The target is an LSM domain-containing protein from Companilactobacillus.

Target sequence: MKITDLGGKYVSVKISNGEIFKGFVEFVETEADADDGVSSIDLKGTKQFPYNDVNLRDDEIVSFKIINKKDIQ

Starting antibody Fv, numbered sequentially along each chain: VH: EVQLVESGGGLVKPGGSLRLSCAASGFTLSNVGMNWVRQAPGKGLEWVGRIRTKSNNYPTDYAAPVKGRFTISRDDSKNTLYLQMNSLKSEDTAVYYCTTGRLRPRPYSNIGYWGQGTLVTVSS VL: QSVLTQPPSVSGAPGQRVTISCTGSSSVMGSGGYVYWYQQLPGTAPKLIIYGNKRASSGVPDRFSASKSGPSASLAITGLQAEDEADYYCQSFDSSPNGGRVFGTGTKVTVL

Structure prediction before any mutation:
């Protein structure tokens, strides 16, 4: 499973600095569409950034899993 | 504050060469894909080409009308993007803009920043 | 060759709603990916105002919105104001791995 498959899902994502983001994948940017050639996801509703989407790149993601909405809290 | 400042435009004869620079500030260029976009006087926007990042070994892609004549490069230590234009033609007359891909770092990504442009006129 | 087609112009009175369409072939408008919208005020550089269905920054008024359905995307400006008079461009990507940005043909918005 690639991060580009996560569109429209609730996820928990761990990045290389150890931070964990939980939220809704509102949008997916494929390698072909990305100017830097790195796929990414936009997460809505994270605790860290409740007012902004957070972009998480494939090259900084260590692991991810699909979760239920109720698991965000 | 994110800023992009193009320079190096001017008047050049057909067949000539010119090198444009795009100085970036307010972000680290090394993590950002960069594009050149041009706009002929009174016309629409036209993508010229892009250069990706160091982690991809700086791949470049070019629009068909400029392929083989233009070369995009970057110097991440100087936070600067370049466009080398050779074998210039009258149809290359345009304002040339540099523009970003997604910016890093967080708290959130910004995309689509543009410089003010620099005018290149190719005329006898 | 890939093309994104926009109406050449649209107009409206202050306070009205205008929409700008952006259509293309499946190679640029097929599945996935953002459509980007740029505003170019007279004499200035283009500025990103929308990507996908989101305003690019809090500085972009909430009267700007956008959507995409199949081969078509649309920018809407409600509550039209004099300062909205500008050229507007959509942008997508060619689907090929080495493809680049494809800009729409551009739409001049006139405030009557």

All structures and outcomes below are computational predictions, and no affinity has been measured.

## Mutant 1

VH Arg104Lys and VH Pro105Gly alter CDR-H3. Arg104 forms a salt bridge with target Asp36 but lies against the similarly charged target Arg57, while Pro105 has no stable contact.

Predicted affinity is higher, and the mutant becomes the running best. Lys104 stays beside target Arg57 and loses the salt bridge, and Gly105 makes no steady contact, so these contacts do not explain the gain. Glycine may let the loop settle more comfortably, but neither change is tested alone.

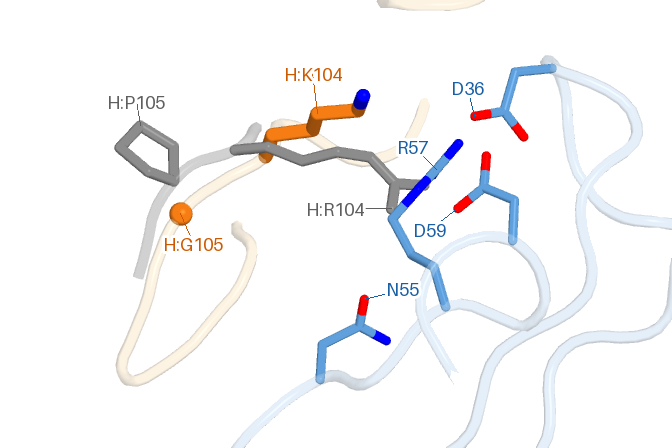
VH Arg104Lys and Pro105Gly near target Asp36, Asn55, Arg57 and Asp59, with old side chains gray, new ones orange and target residues blue. Dashes in these pictures mark polar contacts in a single prediction; only those that persist from model to model count as bonds in the text.

## Mutant 2

VH Thr53Ile and Asn56Leu in CDR-H2 accompany VH Arg106Tyr and Tyr108Lys in CDR-H3. Thr53 and Asn56 contact target Asp36, and Tyr108 only grazes the target. Arg106 touches target Phe49, Val54 and Asn55 and pairs with Glu60.

The combination outperforms the running best in silico and replaces it. Tyr106 lies against target Ile15, Glu19, Phe21 and Phe49, hydrogen-bonds to Glu19, and uses its backbone to bond with Asn55 and Glu60. VH Ile53 and Leu56 rest on target Asp36 and Gly37, respectively, while VH Lys108 has no lasting contact. An aromatic ring plausibly suits the largely hydrophobic patch it meets, although the gain belongs to all four changes together.

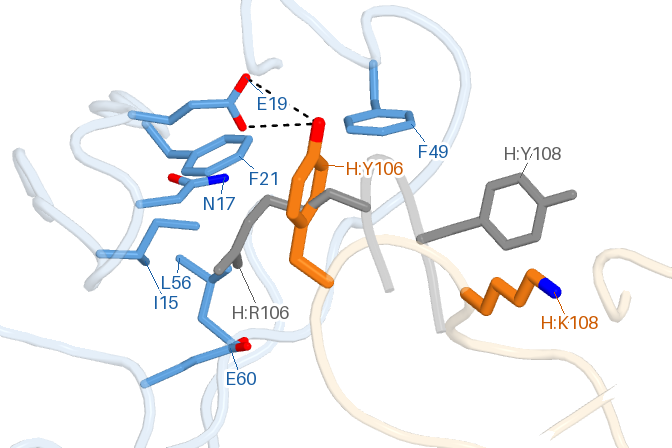
VH Arg106Tyr and Tyr108Lys with target Ile15, Glu19, Phe21, Phe49 and Glu60, the old binder overlaid on the new pose.

## Mutant 3

VH Arg52Asn is paired with VL Gly32Trp. In CDR-H2, Arg52 hydrogen-bonds to the backbone of target Ala32 and Ala34 and lies along Asp36 and Gly37. In CDR-L1, Gly32 brushes target Phe27.

The pair is predicted to be strongly deleterious and is discarded. No reliable pose emerges. Asparagine lacks arginine's reach and charge for this acidic stretch, and tryptophan may be too bulky, so either could be responsible.

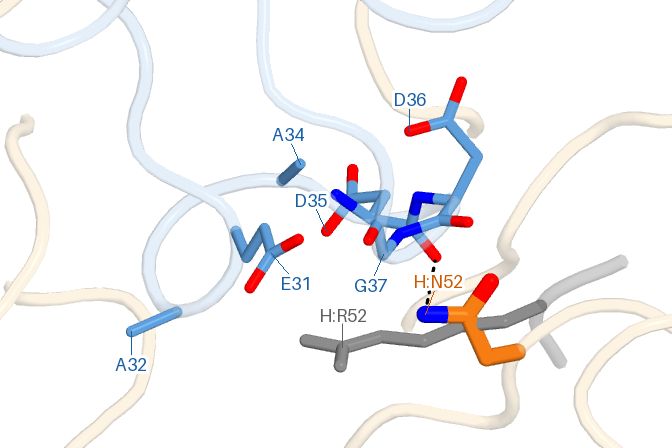
VH Arg52Asn beside target Ala32, Ala34, Asp36 and Gly37.

## Mutant 4

VL Tyr34Asp replaces a CDR-L1 ring that contacts target Phe27 and hydrogen-bonds to target Asp42.

Predicted affinity is much lower, so the running best stands. The aspartate still touches target Phe27 but loses Asp42. The likely cost is a negative charge placed near a target carboxylate.

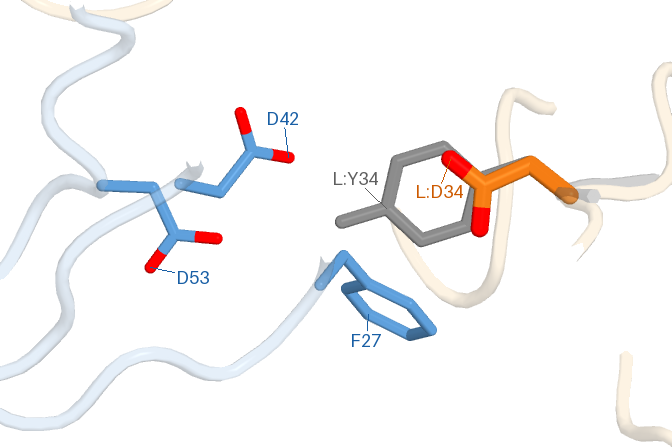
VL Tyr34Asp with target Phe27, Asp42 and Asp53.

## Mutant 5

VH Thr100Gln, Gly105Glu and Tyr106Asn are combined with VL Phe93Ile. Thr100 and Phe93 lightly touch target Asp35, Gly105 bonds through its backbone to target Asn55, and Tyr106 covers the hydrophobic patch.

This mutant underperforms severely in silico and is dropped. Its pose cannot be modelled with confidence. Glutamate may restrict CDR-H3 and add unfavorable charge near an acidic target, but the four effects cannot be separated.

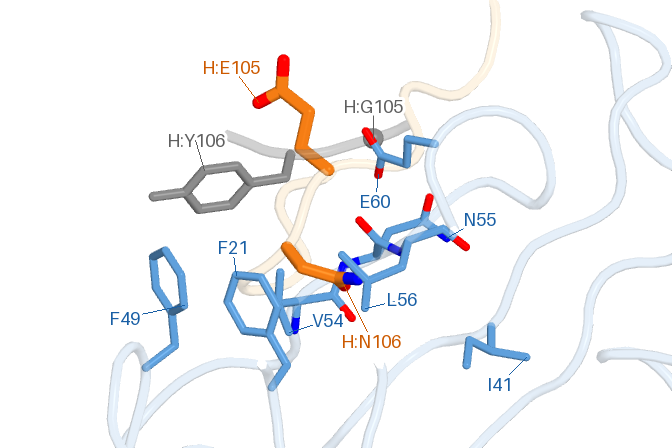
VH Tyr106Asn and Gly105Glu near target Phe21, Phe49, Asn55 and Glu60, the variant overlaid on the earlier pose.

## Mutant 6

VH Ile53Met changes the CDR-H2 residue resting on target Asp36.

Predicted affinity falls sharply, and isoleucine is retained. Methionine keeps the contact, while neighboring VH Arg52 loses its hydrogen bond to the target Ala32 backbone. That small difference hardly explains the drop. A rigid, β-branched side chain may support the loop better.

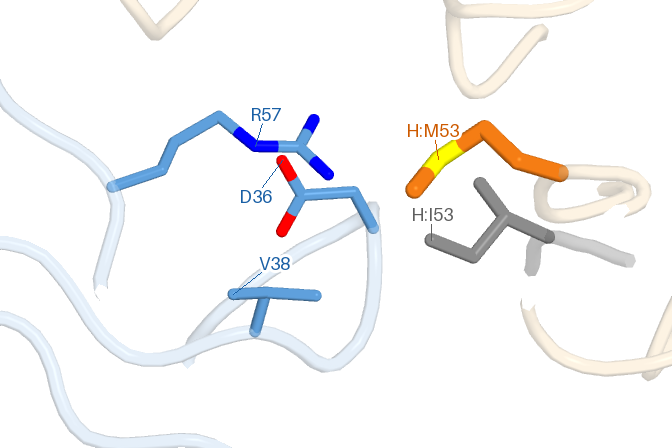
VH Ile53Met with target Asp36, Val38 and Arg57.

## Mutant 7

VH Leu56Tyr accompanies VL Tyr36Asn. Leu56 sits against target Gly37, and Tyr36, in CDR-L1, has marginal contact with target Glu29.

The changes are predicted to be deleterious and are not kept. VH Tyr56 adds a hydrogen bond to the target Gly37 backbone and reaches Val38. However, VL Asn36 has no steady contact, and VL Tyr34 loses its bond to target Asp42. The losses on the VL side may outweigh these additions.

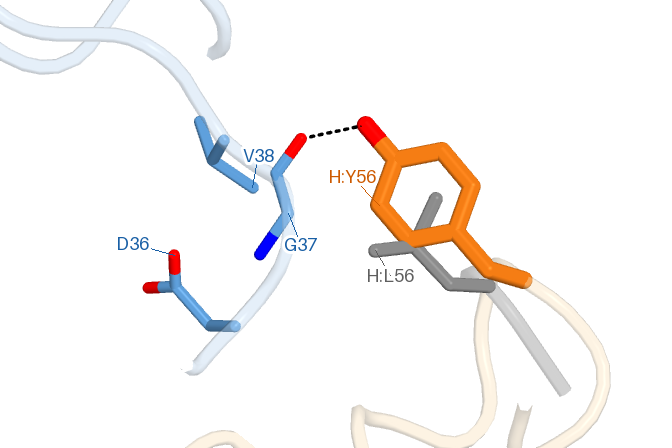
VH Leu56Tyr beside target Asp36, Gly37 and Val38.

## Mutant 8

VL Gly99Ser and Arg101Lys modify CDR-L3. Gly99 has no persistent contact, whereas Arg101 forms a salt bridge with target Asp35.

Predicted affinity is higher, making this the new running best. Lys101 preserves the salt bridge, and Ser99 touches target Ala32 and hydrogen-bonds to Asp33. A small hydroxyl donor plausibly suits this acidic helical turn, although its contribution is not isolated.

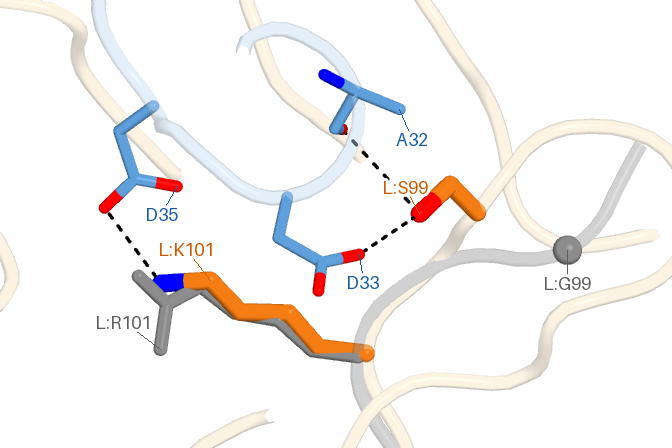
VL Gly99Ser and Arg101Lys with target Ala32, Asp33 and Asp35, the old binder overlaid on the new pose.

## Mutant 9

VH Asn35Val and VL Ser99Asp replace two hydrogen-bonding residues. The first, in CDR-H1, bonds to target Asp35, and the second to target Asp33.

The pair is predicted to be neutral, and the running best is unchanged. Valine still touches target Asp35, while the new aspartate has no stable contact. VH Arg50 gains a bond to the target Ala32 backbone, which may compensate. Neither original hydrogen bond appears indispensable.

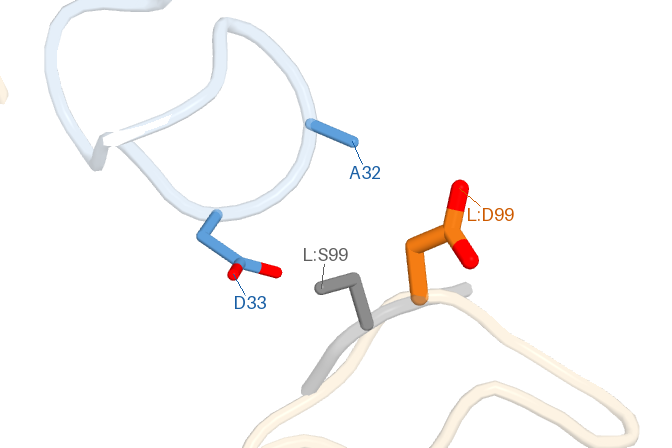
VL Ser99Asp near target Ala32 and Asp33.

## Mutant 10

VH Lys104Arg is combined with VH Tyr106Ser. Lys104 now forms salt bridges with target Glu29 and Asp36 and bonds to the Val38 backbone. Tyr106 occupies the patch around target Phe21.

Predicted affinity is about the same, and the mutant is not adopted. Arg104 pairs with target Asp36 and Asp59 but lies close to Arg57. Ser106 has no steady contact, while VH Pro107 picks up target Phe49. These replacements may offset the lost ring, which seems less essential than its contacts suggest.

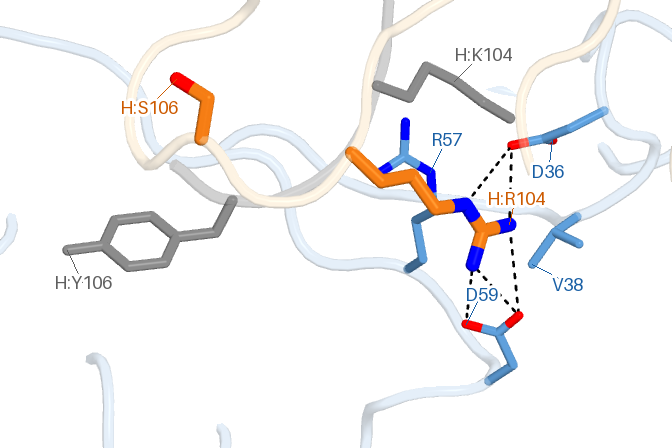
VH Lys104Arg and Tyr106Ser with target Asp36, Val38, Arg57 and Asp59, the old binder overlaid on the new pose.

## Mutant 11

VL Tyr34Ala removes the ring that contacts target Phe27 and hydrogen-bonds to Asp42.

The change is predicted to be beneficial and enters the running best. Alanine keeps only the Phe27 contact, and VL Lys54 loses a salt bridge with target Glu26, so the contacts do not account for the gain. A smaller side chain may relieve crowding. The result also suggests that aspartate's penalty here arises from its charge rather than from losing the ring.

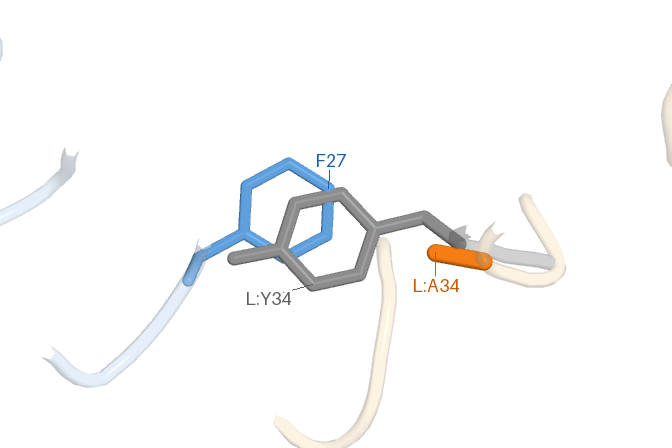
VL Tyr34Ala beside target Phe27, the old binder overlaid on the new pose.

## Mutant 12

VH Gly101Leu is paired with VL Lys101Glu. The CDR-H3 glycine skims target Asp35, with which the CDR-L3 lysine forms a salt bridge.

Predicted affinity is far lower, and both changes are rejected. No dependable pose is obtained. Glutamate would turn attraction to target Asp35 into repulsion, and leucine may crowd the same site.

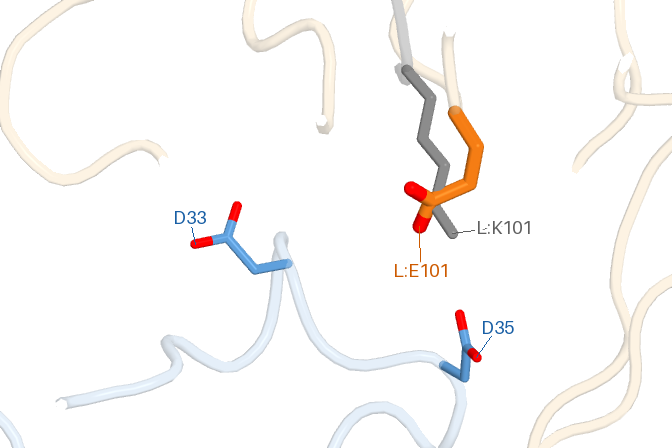
VL Lys101Glu near target Asp33 and Asp35.

## Mutant 13

VH Gly101Asn, made alone, adds a side chain where glycine only just reaches target Asp35.

The mutant underperforms by a wide margin in silico, so glycine stays. Asparagine hydrogen-bonds to target Asp35, but the pose shifts. VH Asn35 and Arg50 lose their contacts with that aspartate, and VH Asn31 loses its bond to target Arg57. As with leucine, there may be too little room for a side chain.

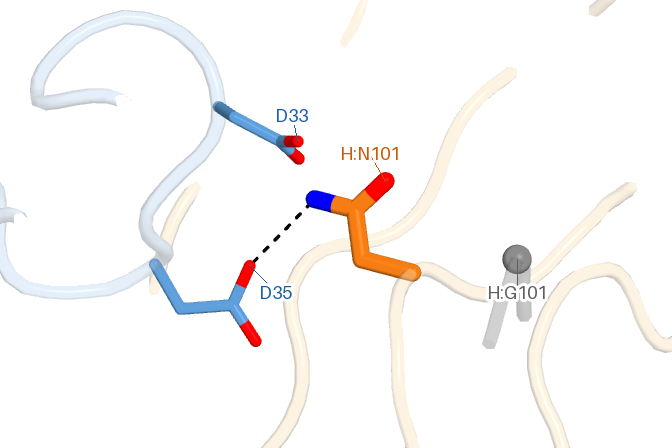
VH Gly101Asn with target Asp33 and Asp35, the old binder overlaid on the new pose.

## Mutant 14

VH Lys104Asn shortens and neutralizes the residue that bridges target Glu29 and Asp36 and bonds to the Val38 backbone.

The change is predicted to be deleterious and is set aside. Asparagine retains only a slight contact with target Arg57. VH Gly105 loses its bond to target Asn55, and VH Tyr106 its bond to Glu19. A long, positive side chain probably anchors this part of CDR-H3.

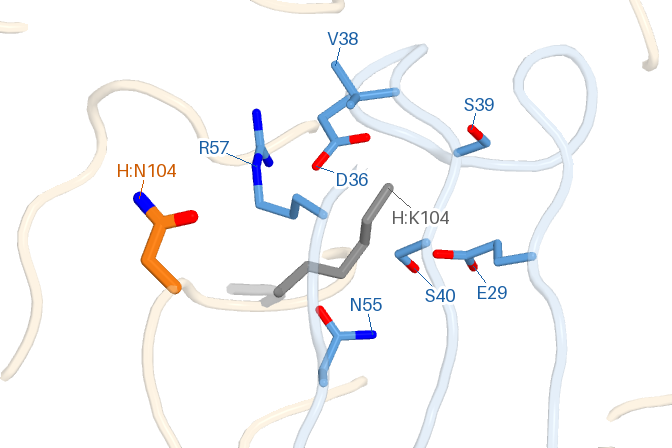
VH Lys104Asn among target Glu29, Asp36, Val38, Asn55 and Arg57.

## Mutant 15

VH Asn31Glu accompanies VH Lys104Arg. Asn31, in CDR-H1, bonds through its backbone to target Arg57, and Lys104 links target Glu29 and Asp36.

Predicted affinity is lower, leaving the running best in place. Glu31 finds no stable partner. Arg104 again pairs with target Asp36 and Asp59 beside Arg57, and the backbone bonds from VH Gly105 and Tyr106 to target Asn55 disappear. Because arginine is tolerated in mutant 10, the cost may come from the glutamate or from the combination.

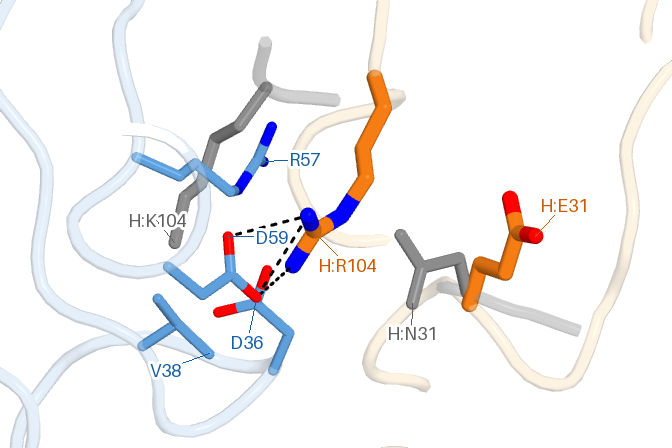
VH Lys104Arg and Asn31Glu with target Asp36, Val38, Arg57 and Asp59, the old binder overlaid on the new pose.

## Mutant 16

VH Asn31His, Arg50Ile and Tyr106Pro are combined with VL Phe93Arg. The original residues contact target Arg57, Asp35, the hydrophobic patch and Asp33, respectively.

The set is predicted to be highly deleterious and is not carried forward. VH His31 and Ile50 preserve their contacts, and VL Arg93 bonds to the target Ala32 backbone. VH Pro106 touches only target Leu56, and VH Arg52 exchanges its backbone partners, target Glu31 and Ala32, for Ala34 and Asp35. Proline's rigidity or the lost charge at VH 50 may contribute, but neither is isolated.

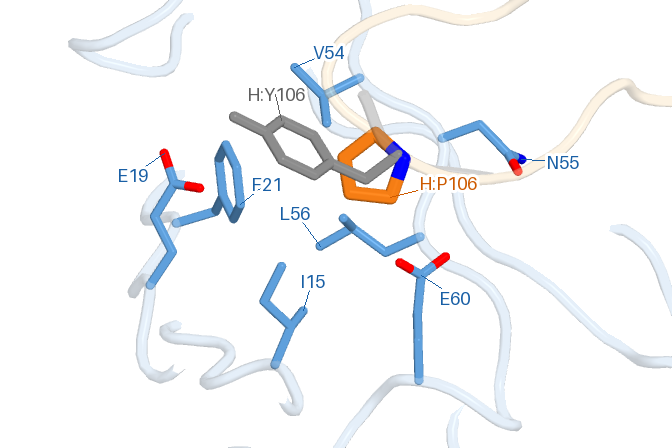
VH Tyr106Pro with target Ile15, Glu19, Phe21, Asn55, Leu56 and Glu60.

## Overall best design

Mutant 11 is the overall best, with a confidently modelled interface and much higher predicted affinity than the start. It carries VH Thr53Ile, Asn56Leu, Arg104Lys, Pro105Gly, Arg106Tyr and Tyr108Lys, together with VL Tyr34Ala, Gly99Ser and Arg101Lys.

Final sequence: VH: EVQLVESGGGLVKPGGSLRLSCAASGFTLSNVGMNWVRQAPGKGLEWVGRIRIKSLNYPTDYAAPVKGRFTISRDDSKNTLYLQMNSLKSEDTAVYYCTTGRLKGYPKSNIGYWGQGTLVTVSS VL: QSVLTQPPSVSGAPGQRVTISCTGSSSVMGSGGAVYWYQQLPGTAPKLIIYGNKRASSGVPDRFSASKSGPSASLAITGLQAEDEADYYCQSFDSSPNSGKVFGTGTKVTVL

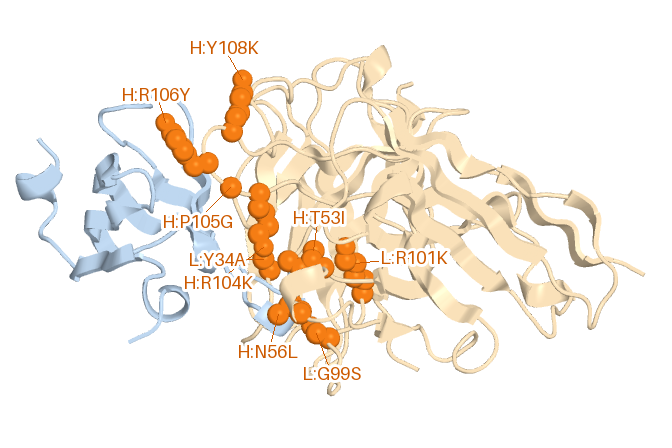
The final complex, with the target pale blue, the binder pale orange and side chains that differ from the start as orange spheres.

## What the predictions favor

Around the acidic target stretch from Glu29 to Asp36, the predictions favor long, positive side chains. VH Lys104 bridges Glu29 and Asp36, VL Lys101 pairs with Asp35, and VH Arg52 bonds to the target backbone. Nearby, they favor glycine at VH 101 and isoleucine over methionine at VH 53.

Near target Phe27 and Asp42, they favor a small, neutral residue at VL 34, with VH Arg102 and VL Lys54 supplying positive charge. Tyrosine at VH 106 suits the patch formed by target Ile15, Phe21 and Phe49, although serine is tolerated alongside VH Arg104.

The clearest changes to avoid are aspartate at VL 34, added bulk at VH 101, methionine at VH 53 and a short, neutral residue at VH 104. Reversing the charge that faces target Asp35 is also suspect, though it is tested only in combination.